A surface that mixes charged side chains, nonpolar groups and exposed backbone poses a difficult chemical problem, because a binder must pay for each polar group it buries by offering a suitable partner. Here a nanobody faced that problem on zebrafish Band 4.1-like protein 4 (epb41l4a). Every structure and every effect on binding came from a computer model's assessment of the interface, and none was measured.

Target sequence: FYCEVLLLDESKLILTTQQQGIKKSTRGSVVLDYVFSHVNLAETEYFGVRYCDRSHQTFWLDPSKTLAEHKDLIATGPPYTLYFGVKFYAEDPGKLKEEITRYQFFLQVKQDVLQGRLPCAFNISAQLAALAIQSELGDYDPYKHTAGYVSEYRFVPDQKEDLEDSIEQIHKTLLGQVPAEAENNYLAIAKTLEMYGVDLHPVFGEKQAEYFLGLTPVGVVVYKNKTQVGKYFWPRITKVYFKETQFELRVLGRDCNETSFFFDAASKTACKNLWKCCVEHHTFFRMPE

Starting nanobody: ELQLVESGGGLVQAGGSLTVSCAASGFTFSYYAMGWSRQAPGKERELVAGITSGGYTYYADTVKGRFTISRDNAKNTLYLQMNSLKPEDTAMYYCAAGDEGTYTIHPDEYDYWGQGTQVTVSG

Predicted starting complex, target first:
């Protein structure tokens, strides 16, 4: 067994039979514990380890199953590639108890912005990138930070010179912010963005209309053409069910009547994964509003 | 033929503990969501606890922190550990099984039921 776990700081943790005794019969929880120990996390409930199948679908490693029971993972290797990340996004990451937990959230959200999963307007992109630069480089120093220094770094998918100029100007205003403070300020802004903590799953409605279901810290959001067309808070969700490719979400209305919404996933595997992720979110985020 | 047989009920003093069990046969146990419901005299059945085929658990508010549901897929057995029992917990306790992937707060949406085991809490 040979596995690379990609961490959020772009480093790798190598796990092998020879060094850790990890075999296909090893439970996912053992792999998770190695990763959590390596990054020194105590608040582990927010985090997981993902893998991609040959069809580019992503799955969370199940701590209760053996590695062999993850058939879509096993089919990809050896070697295997796993991705450490935030599974459940805290609604307010500033309330996380430990700085190391907030740091890992910062790294995850920075990656989300860079990969385009967390869209930001120009002014927000500049503010976030300036806070990221402040965390990495410290205070602006005209001796060290010569013309064009921002261009050495990537913060957003389409990073043009006008954005980089704005980032530099904001960086100059952040004097005295220590790395942990800048990272917390980054998260305070990012948590207010519409797509913060949203796990998107493609589905089809009536007449094969394309939608996305977003699993979020507050509930399930239905998207059509990048627009929210429905939002159902976790406390109002009374049933989550699937059979074959059909997914059912039942919600309790303010009138105490229940309504079921039906969607089709692209495959049985995608449907089961959507269901599993939805149940996991419901269990974690049981709070109203 | 699918069968669910509950056992372990009995008389217990308030504040005490009891474990009830459900032996399952006639189907592939690991593919089914399992649950416990109860019916007190003169009341409707209510879901007490559930566990999906993937191991995710759910509890009624009235038993959270006191009851623990678990399953042993190797022995085809469902358990309910009941601690800090109250007279209000007196009821007939039923084992239930539903389709794979069922996650519901409604006990009547389970397909199969046992005969029940009586739990009586005195004092």
């Amino acid at each position: 067994f040979y596995c690379e776990v990609l961490l959020l700081d772009e480093s790798k943790l190598i796990l092998t039979t020879q060094q850790q005794g990890i075999k296909k019969s090893t439970r996912g929880s053992v792999v998770l514990d190695y990763v959590f120990s390596h990054v020194n996390l105590a608040e582990t409930e927010y985090f997981g380890v993902r893998y991609c199948d040959r069809s580019h679908q992503t799955f969370w490693l199940d701590p209760s199953k053996t590695l062999a029971e993850h058939k879509d993972l096993i089919a990809t290797g050896p070697p295997y590639t796993l991705y450490f990340g935030v599974k459940f996004y805290a609604e307010d990451p500033g309330k996380l108890k430990e700085e190391i937990t907030r740091y890992q959230f910062f790294l995850q959200v920075k990656q989300d912005v860079l990969q385009g999963r967390l869209p930001c307007a120009f002014n927000i992109s500049a503010q976030l990138a300036a806070l990221a630069i402040q965390s990495e480089l410290g205070d602006y120093d005209p001796y060290k930070h010569t013309a064009g220094y921002v261009s050495e770094y990537r913060f957003v998918p389409d990073q043009k010179e006008d954005l980089e100029d704005s980032i530099e100007q904001i960086h100059k205003t952040l004097l005295g912010q220590v790395p942990a403070e800048a990272e917390n300020n980054y998260l305070a802004i990012a948590k207010t963005l519409e797509m913060y903590g949203v796990d998107l799953h493609p589905v089809f409605g009536e007449k094969q209309a394309e939608y996305f279901l977003g699993l979020t810290p507050v509930g399930v959001v239905v998207y059509k053409n990048k627009t929210q067309v429905g939002k159902y808070f976790w406390p109002r969700i009374t049933k989550v069910y699937f059979k074959e490719t059909q997914f059912e979400l039942r919600v309790l209305g303010r009138d105490c009547n229940e309504t079921s919404f039906f969607f089709d996933a692209a495959s049985k595997t995608a449907c089961k994964n959507l269901w599993k992720c939805c149940v996991e979110h419901h269990t974690f985020f049981r709070m109203p509003e | 033929e699918l069968q669910l047989v509950e056992s372990g009920g009995g008389l217990v003093q308030a504040g005490g503990s009891l474990t009830v069990s459900c032996a399952a046969s006639g189907f592939t146990f690991s593919y089914y969501a399992m649950g416990w419901s109860r019916q007190a005299p003169g009341k409707e059945r209510e879901l007490v606890a559930g566990i999906t085929s993937g191991g995710y658990t759910y509890y009624a508010d009235t038993v959270k922190g006191r009851f623990t549901i678990s399953r042993d897929n190797a022995k085809n057995t469902l358990y309910l550990q009941m601690n800090s029992l109250k007279p209000e917990d007196t009821a007939m306790y039923y084992c239930a099984a539903g389709d794979e992937g069922t996650y519901t707060i409604h006990p009547d949406e389970y397909d199969y039921w046992g005969q029940g085991t009586q739990v009586t809490v005195s004092g």

Residues were numbered sequentially along each chain, not by an antibody scheme. Each variant was built from and compared with the reference, the best design up to that point.

The first change was Tyr103→Ile in the binder's CDR3. The starting design could not be placed reliably on the target, so the tyrosine had no assignable contacts. Predicted binding remained equally poor, with the placement still uncertain, and the change was dropped.

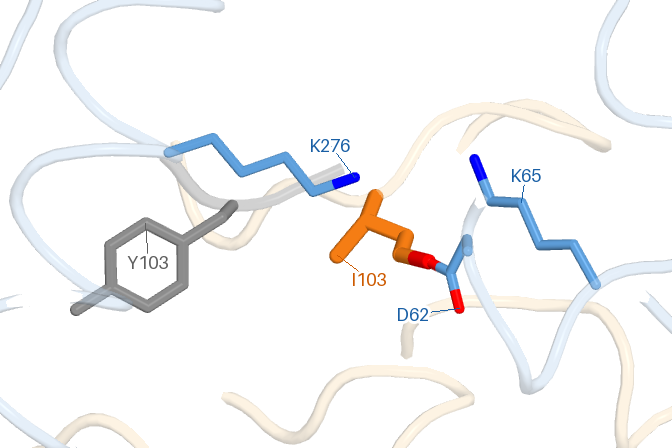
Tyr103→Ile, with the old side chain in gray, the new one in orange, and target Asp62, Lys65 and Lys276 in blue. Throughout, dashed lines are the polar contacts of just the one model drawn; a bond that most other predictions lack is treated as absent in the text.

Gly101→Tyr and Glu109→Asp altered two other CDR3 residues without known partners. The modelled interaction was no better. Adding a ring and shortening an acid produced no dependable pose, and the start remained the reference.

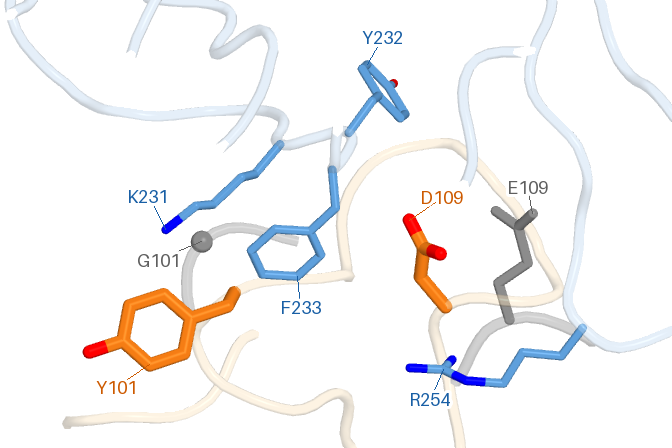
Gly101→Tyr and Glu109→Asp, with target Lys231, Tyr232, Phe233 and Arg254.

Tyr31→Asp in CDR1 was paired with Asp108→Glu in CDR3, again at positions with no assignable contacts. Predicted binding improved greatly, and this variant became the reference. The nanobody now adopted a defined pose, yet neither new residue made steady contact with the target, so direct contacts did not explain the gain.

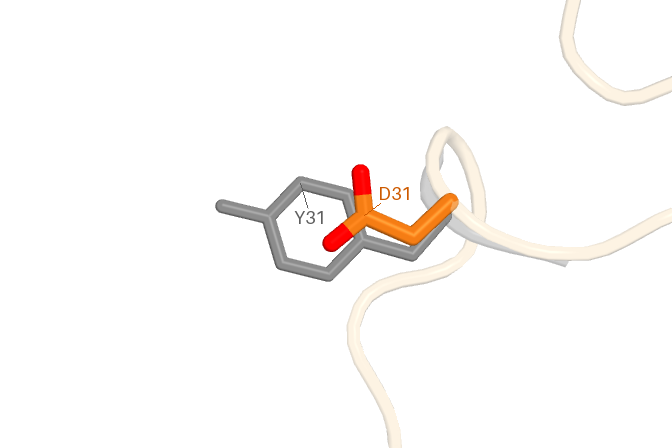
Tyr31→Asp, with no target residue near enough to be drawn.

The next variant combined Thr57→Tyr in CDR2 with Gly101→Val, Thr102→Leu and Glu109→Ile in CDR3. Thr57 had grazed target Thr283, and Thr102 had brushed target Val240, Tyr241 and Trp275. The Gly101 backbone had hydrogen-bonded to target Trp275 and the Phe242 backbone, while Glu109 had formed salt bridges with target Lys239 and Arg250.

The modelled interaction became far weaker, and the variant was discarded. No reliable pose survived. A branched valine may have distorted the closely paired backbone, and isoleucine could not form salt bridges, but no single change could be blamed.

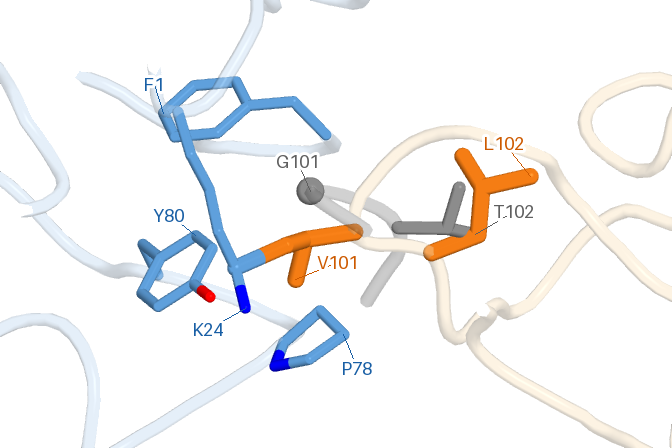
Gly101→Val and Thr102→Leu, with target Phe1, Lys24, Pro78 and Tyr80.

Gly54→Arg in CDR2 and Glu108→Asp replaced residues that had no consistent contact with the target. Predicted binding was sharply reduced, so the reference stood. Neither replacement found a partner, and binder Tyr58 lost its packing against target His282. Arginine may have been repelled by the lysines on this part of the target.

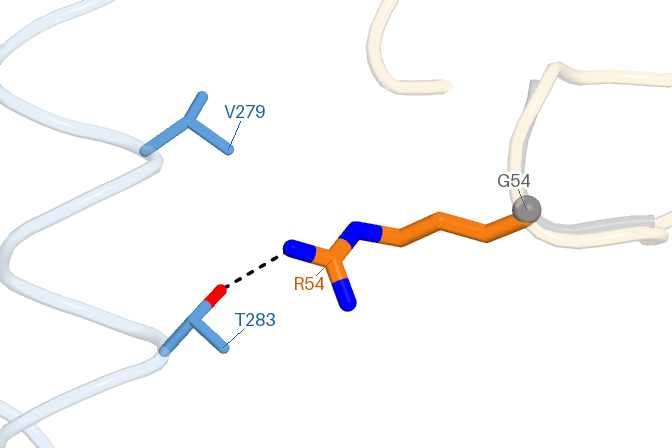
Gly54→Arg, with target Val279 and Thr283.

Glu108→Asp was also tried with Tyr56→Trp in CDR2. The tyrosine had rested against Val279 and Glu280 on a target helix and hydrogen-bonded to Glu280. The modelled interaction weakened, and the pair was set aside. Tryptophan preserved those contacts and also reached target Thr283, but binder Tyr58 again left His282. The larger ring may have shifted the loop unfavorably despite touching more of the helix.

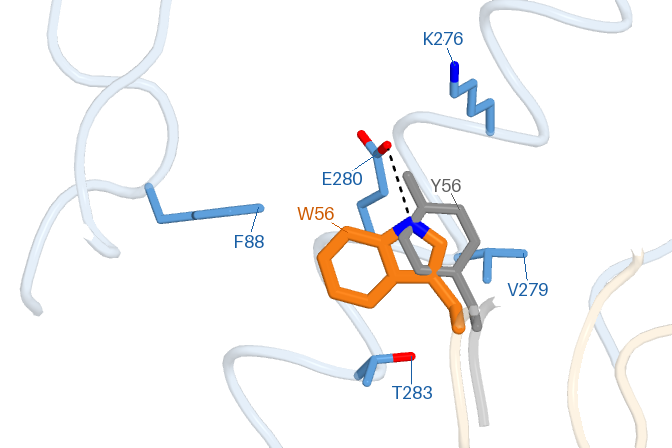
Tyr56→Trp, with target Phe88, Lys276, Val279, Glu280 and Thr283.

Another variant joined Glu108→Asp to the framework change Lys64→Ser. The lysine had made only glancing contact with target Arg286, Met287 and Pro288. Predicted binding was essentially unchanged, and the reference was retained. Ser64 had no stable partner, and the packing of Tyr58 on target His282 disappeared here too. Since both that loss and Asp108 were tolerated, Arg54 and Trp56 became the likelier causes of the preceding declines.

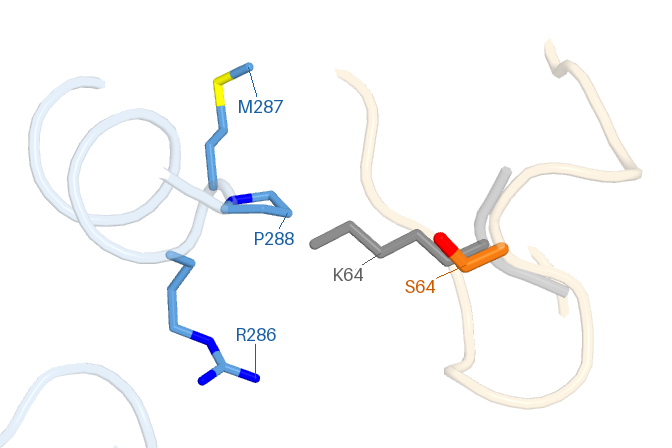
Lys64→Ser, with target Arg286, Met287 and Pro288.

Five changes were then made together: Gly50→Thr, Gly54→Glu and Tyr56→Ala in CDR2, Lys64→Ser in the framework, and His106→Arg in CDR3. Neither glycine had engaged the target. Tyr56 had lain on target Val279 and Glu280, Lys64 had skimmed the region around Arg286, and His106 had packed against and hydrogen-bonded to target Glu258. The modelled interaction grew slightly stronger, and all five were carried forward.

Glu54 now formed salt bridges with target Lys65, Lys272 and Lys276 and packed against Trp275. An acid suited this basic cluster, consistent with the poor result for arginine, although its contribution was not isolated. Arg106 formed a salt bridge with target Glu258, while Thr50 and Ser64 had no steady partners. Several costs may have limited the gain. Glu54 lay near target Asp62 and Arg106 near target Arg250, both pairings of like charge. Ala56 only brushed the helix, and binder Glu109 lost its hold on target Lys239.

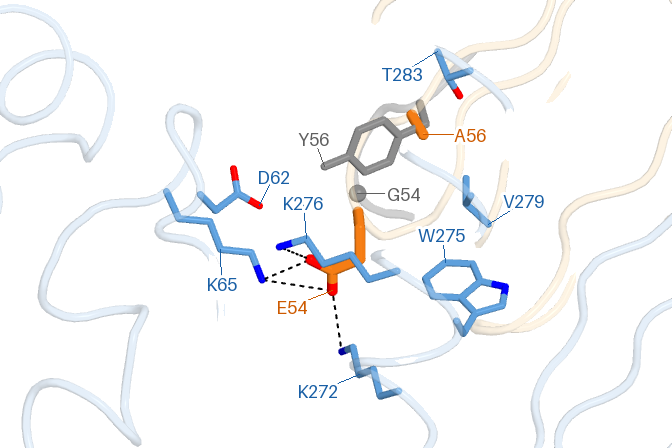
Gly54→Glu and Tyr56→Ala, with target Asp62, Lys65, Lys272, Trp275, Lys276, Val279 and Thr283.

Glu100→Ser, Tyr103→Ser and Arg106→His all fell in CDR3. Glu100 had packed against target Phe242 and paired with Lys272, and Arg106 had paired with target Glu258. Tyr103 had bonded backbone to backbone with target Val240, nestled against Val240, Val279 and His282, and hydrogen-bonded to that histidine. Predicted binding fell steeply, and the changes were rejected. The nanobody could no longer be placed with confidence, probably because small serines supplied neither the aromatic packing nor the negative charge.

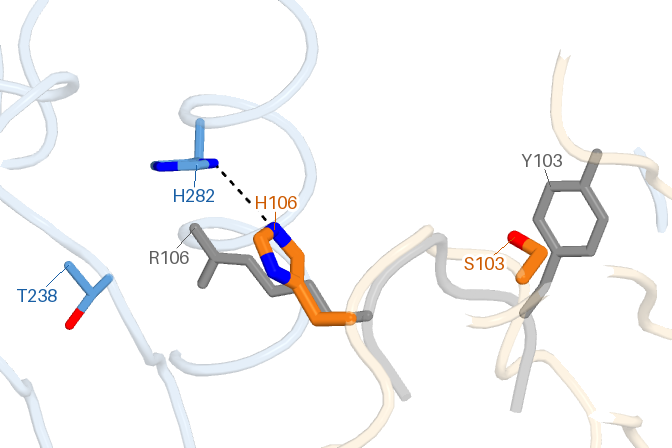
Tyr103→Ser and Arg106→His, with target Thr238 and His282.

Arg106→His was next combined with Gly55→Arg in CDR2. Arg106 had bridged to target Glu258, whereas Gly55 had no regular partner. The modelled interaction stayed about the same, leaving the reference in place. His106 regained its hydrogen bond and packing with Glu258, and Arg55 just reached the target's Ser64. Binder Tyr58 and Asp61 gained polar contacts with target Arg286, and Glu109 again leaned on target Lys239. This tolerance of histidine pointed to one or both serines as the cause of the previous loss.

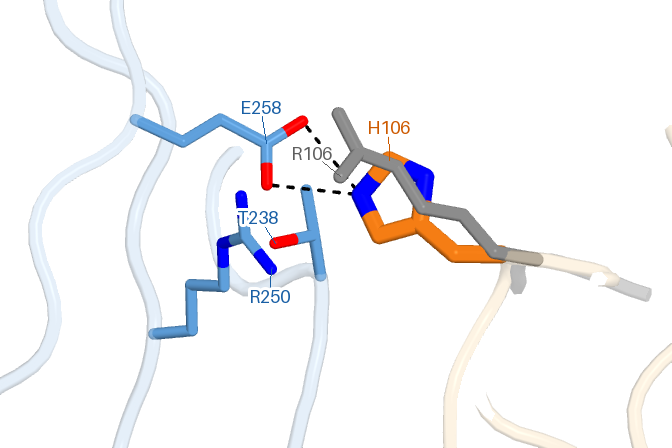
Arg106→His, with target Thr238, Arg250 and Glu258.

A further variant carried Arg106→His with Ala56→Ser and Ala96→Val. Arg106 had sat by target Glu258 and Arg250, Ala56 had lightly touched target Val279 and Thr283, and Ala96, at the base of CDR3, had made no lasting contact. Predicted binding improved slightly, giving a new reference. Ser56 added a light touch on target Glu280, and Val96 stayed out of contact. His106 hydrogen-bonded to Glu258, and binder Glu109 recovered its packing and salt bridge with target Lys239. Removing a positive charge beside Arg250 may have helped, but the credit could not be divided.

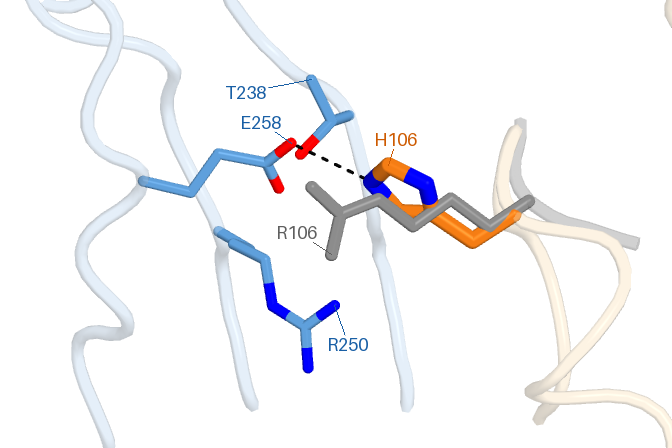
Arg106→His, shown with Thr238, Arg250 and Glu258 of the target.

Thr50→Tyr was introduced along with the reversions Ser56→Ala and Val96→Ala. Of the old residues, only Ser56 had touched the target, faintly, at Val279, Glu280 and Thr283. The modelled interaction got weaker, and the reference was kept. Ala56 no longer reached Glu280, and neither Tyr50 nor Ala96 engaged the target. So small a difference in contacts explained little, though the bulky tyrosine or the loss of valine might have altered how the loops were supported.

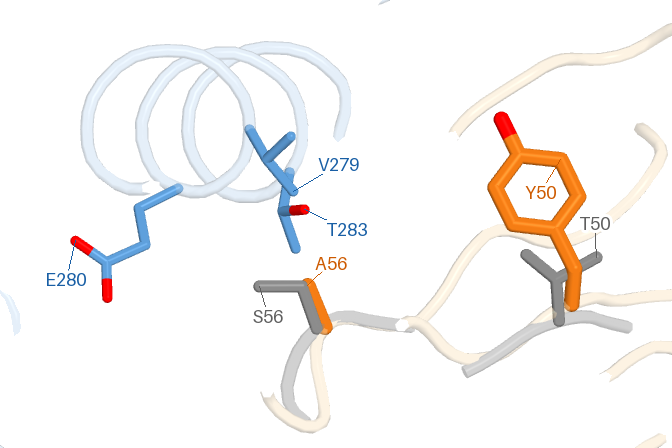
Ser56→Ala and Thr50→Tyr, with target Val279, Glu280 and Thr283.

The single change Tyr58→Gln removed a CDR2 ring that by now rested against target Arg286. Predicted binding hardly moved, and the change was not adopted. Gln58 grazed target His282, while binder Tyr103 gained a hydrogen bond to target Thr283. The ring at position 58 therefore appeared dispensable.

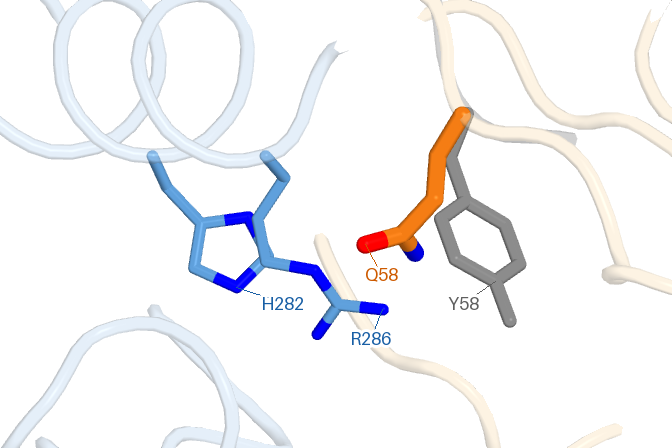
Tyr58→Gln, with target His282 and Arg286.

Thr104→Ser trimmed a CDR3 side chain that had hydrogen-bonded to the backbone of target Thr238 and packed against Lys239. The modelled interaction was about as strong as before, and threonine was retained. Serine made the same contacts, suggesting that the methyl group mattered little, and the backbone of binder Tyr59 gained a hydrogen bond to target Arg286.

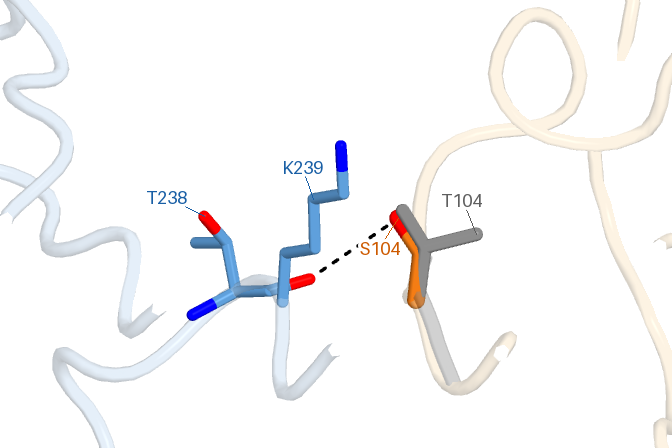
Thr104→Ser, with target Thr238 and Lys239.

The best design overall carried Tyr31→Asp, Gly50→Thr, Gly54→Glu, Tyr56→Ser, Lys64→Ser, Ala96→Val and Asp108→Glu. Its interface was modelled with confidence, and its predicted binding was far better than that of the start.

Final sequence: ELQLVESGGGLVQAGGSLTVSCAASGFTFSDYAMGWSRQAPGKERELVATITSEGSTYYADTVSGRFTISRDNAKNTLYLQMNSLKPEDTAMYYCVAGDEGTYTIHPEEYDYWGQGTQVTVSG

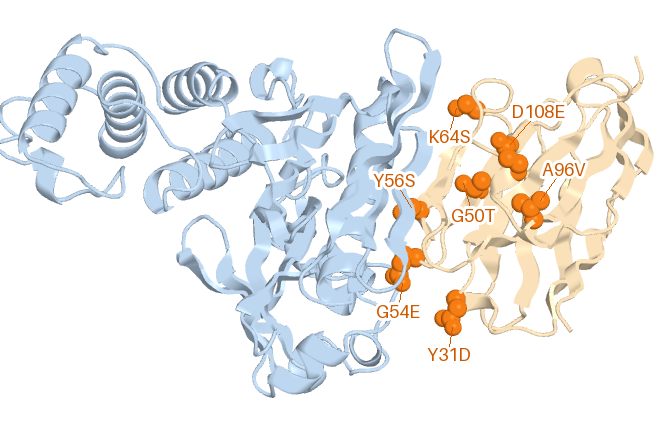
The final complex, with the target in pale blue, the binder in pale orange, and side chains that differ from the start as orange spheres.

The predictions favored a binder whose CDR3 paired with a target strand, the backbones of Gly101, Tyr103 and Ile105 meeting target Phe242, Val240 and Thr238. The preferred loop kept glycine at 101, an aromatic ring at 103 against target Val279 and His282, and a small hydroxyl side chain at 104. Histidine or arginine at 106 served target Glu258. Acids at binder positions 54, 100 and 109 answered the target's lysines and Arg250, while binder Asp99 and Thr52 covered target Tyr241 and Trp275. Asp31 and Glu108 accompanied the largest predicted gain despite making no steady contact.

The predictions disfavored variants with arginine at 54, tryptophan at 56 or tyrosine at 50, although none of these was tested alone. They also weighed heavily against combined changes that stripped a CDR3 acid while enlarging Gly101 or shrinking Tyr103.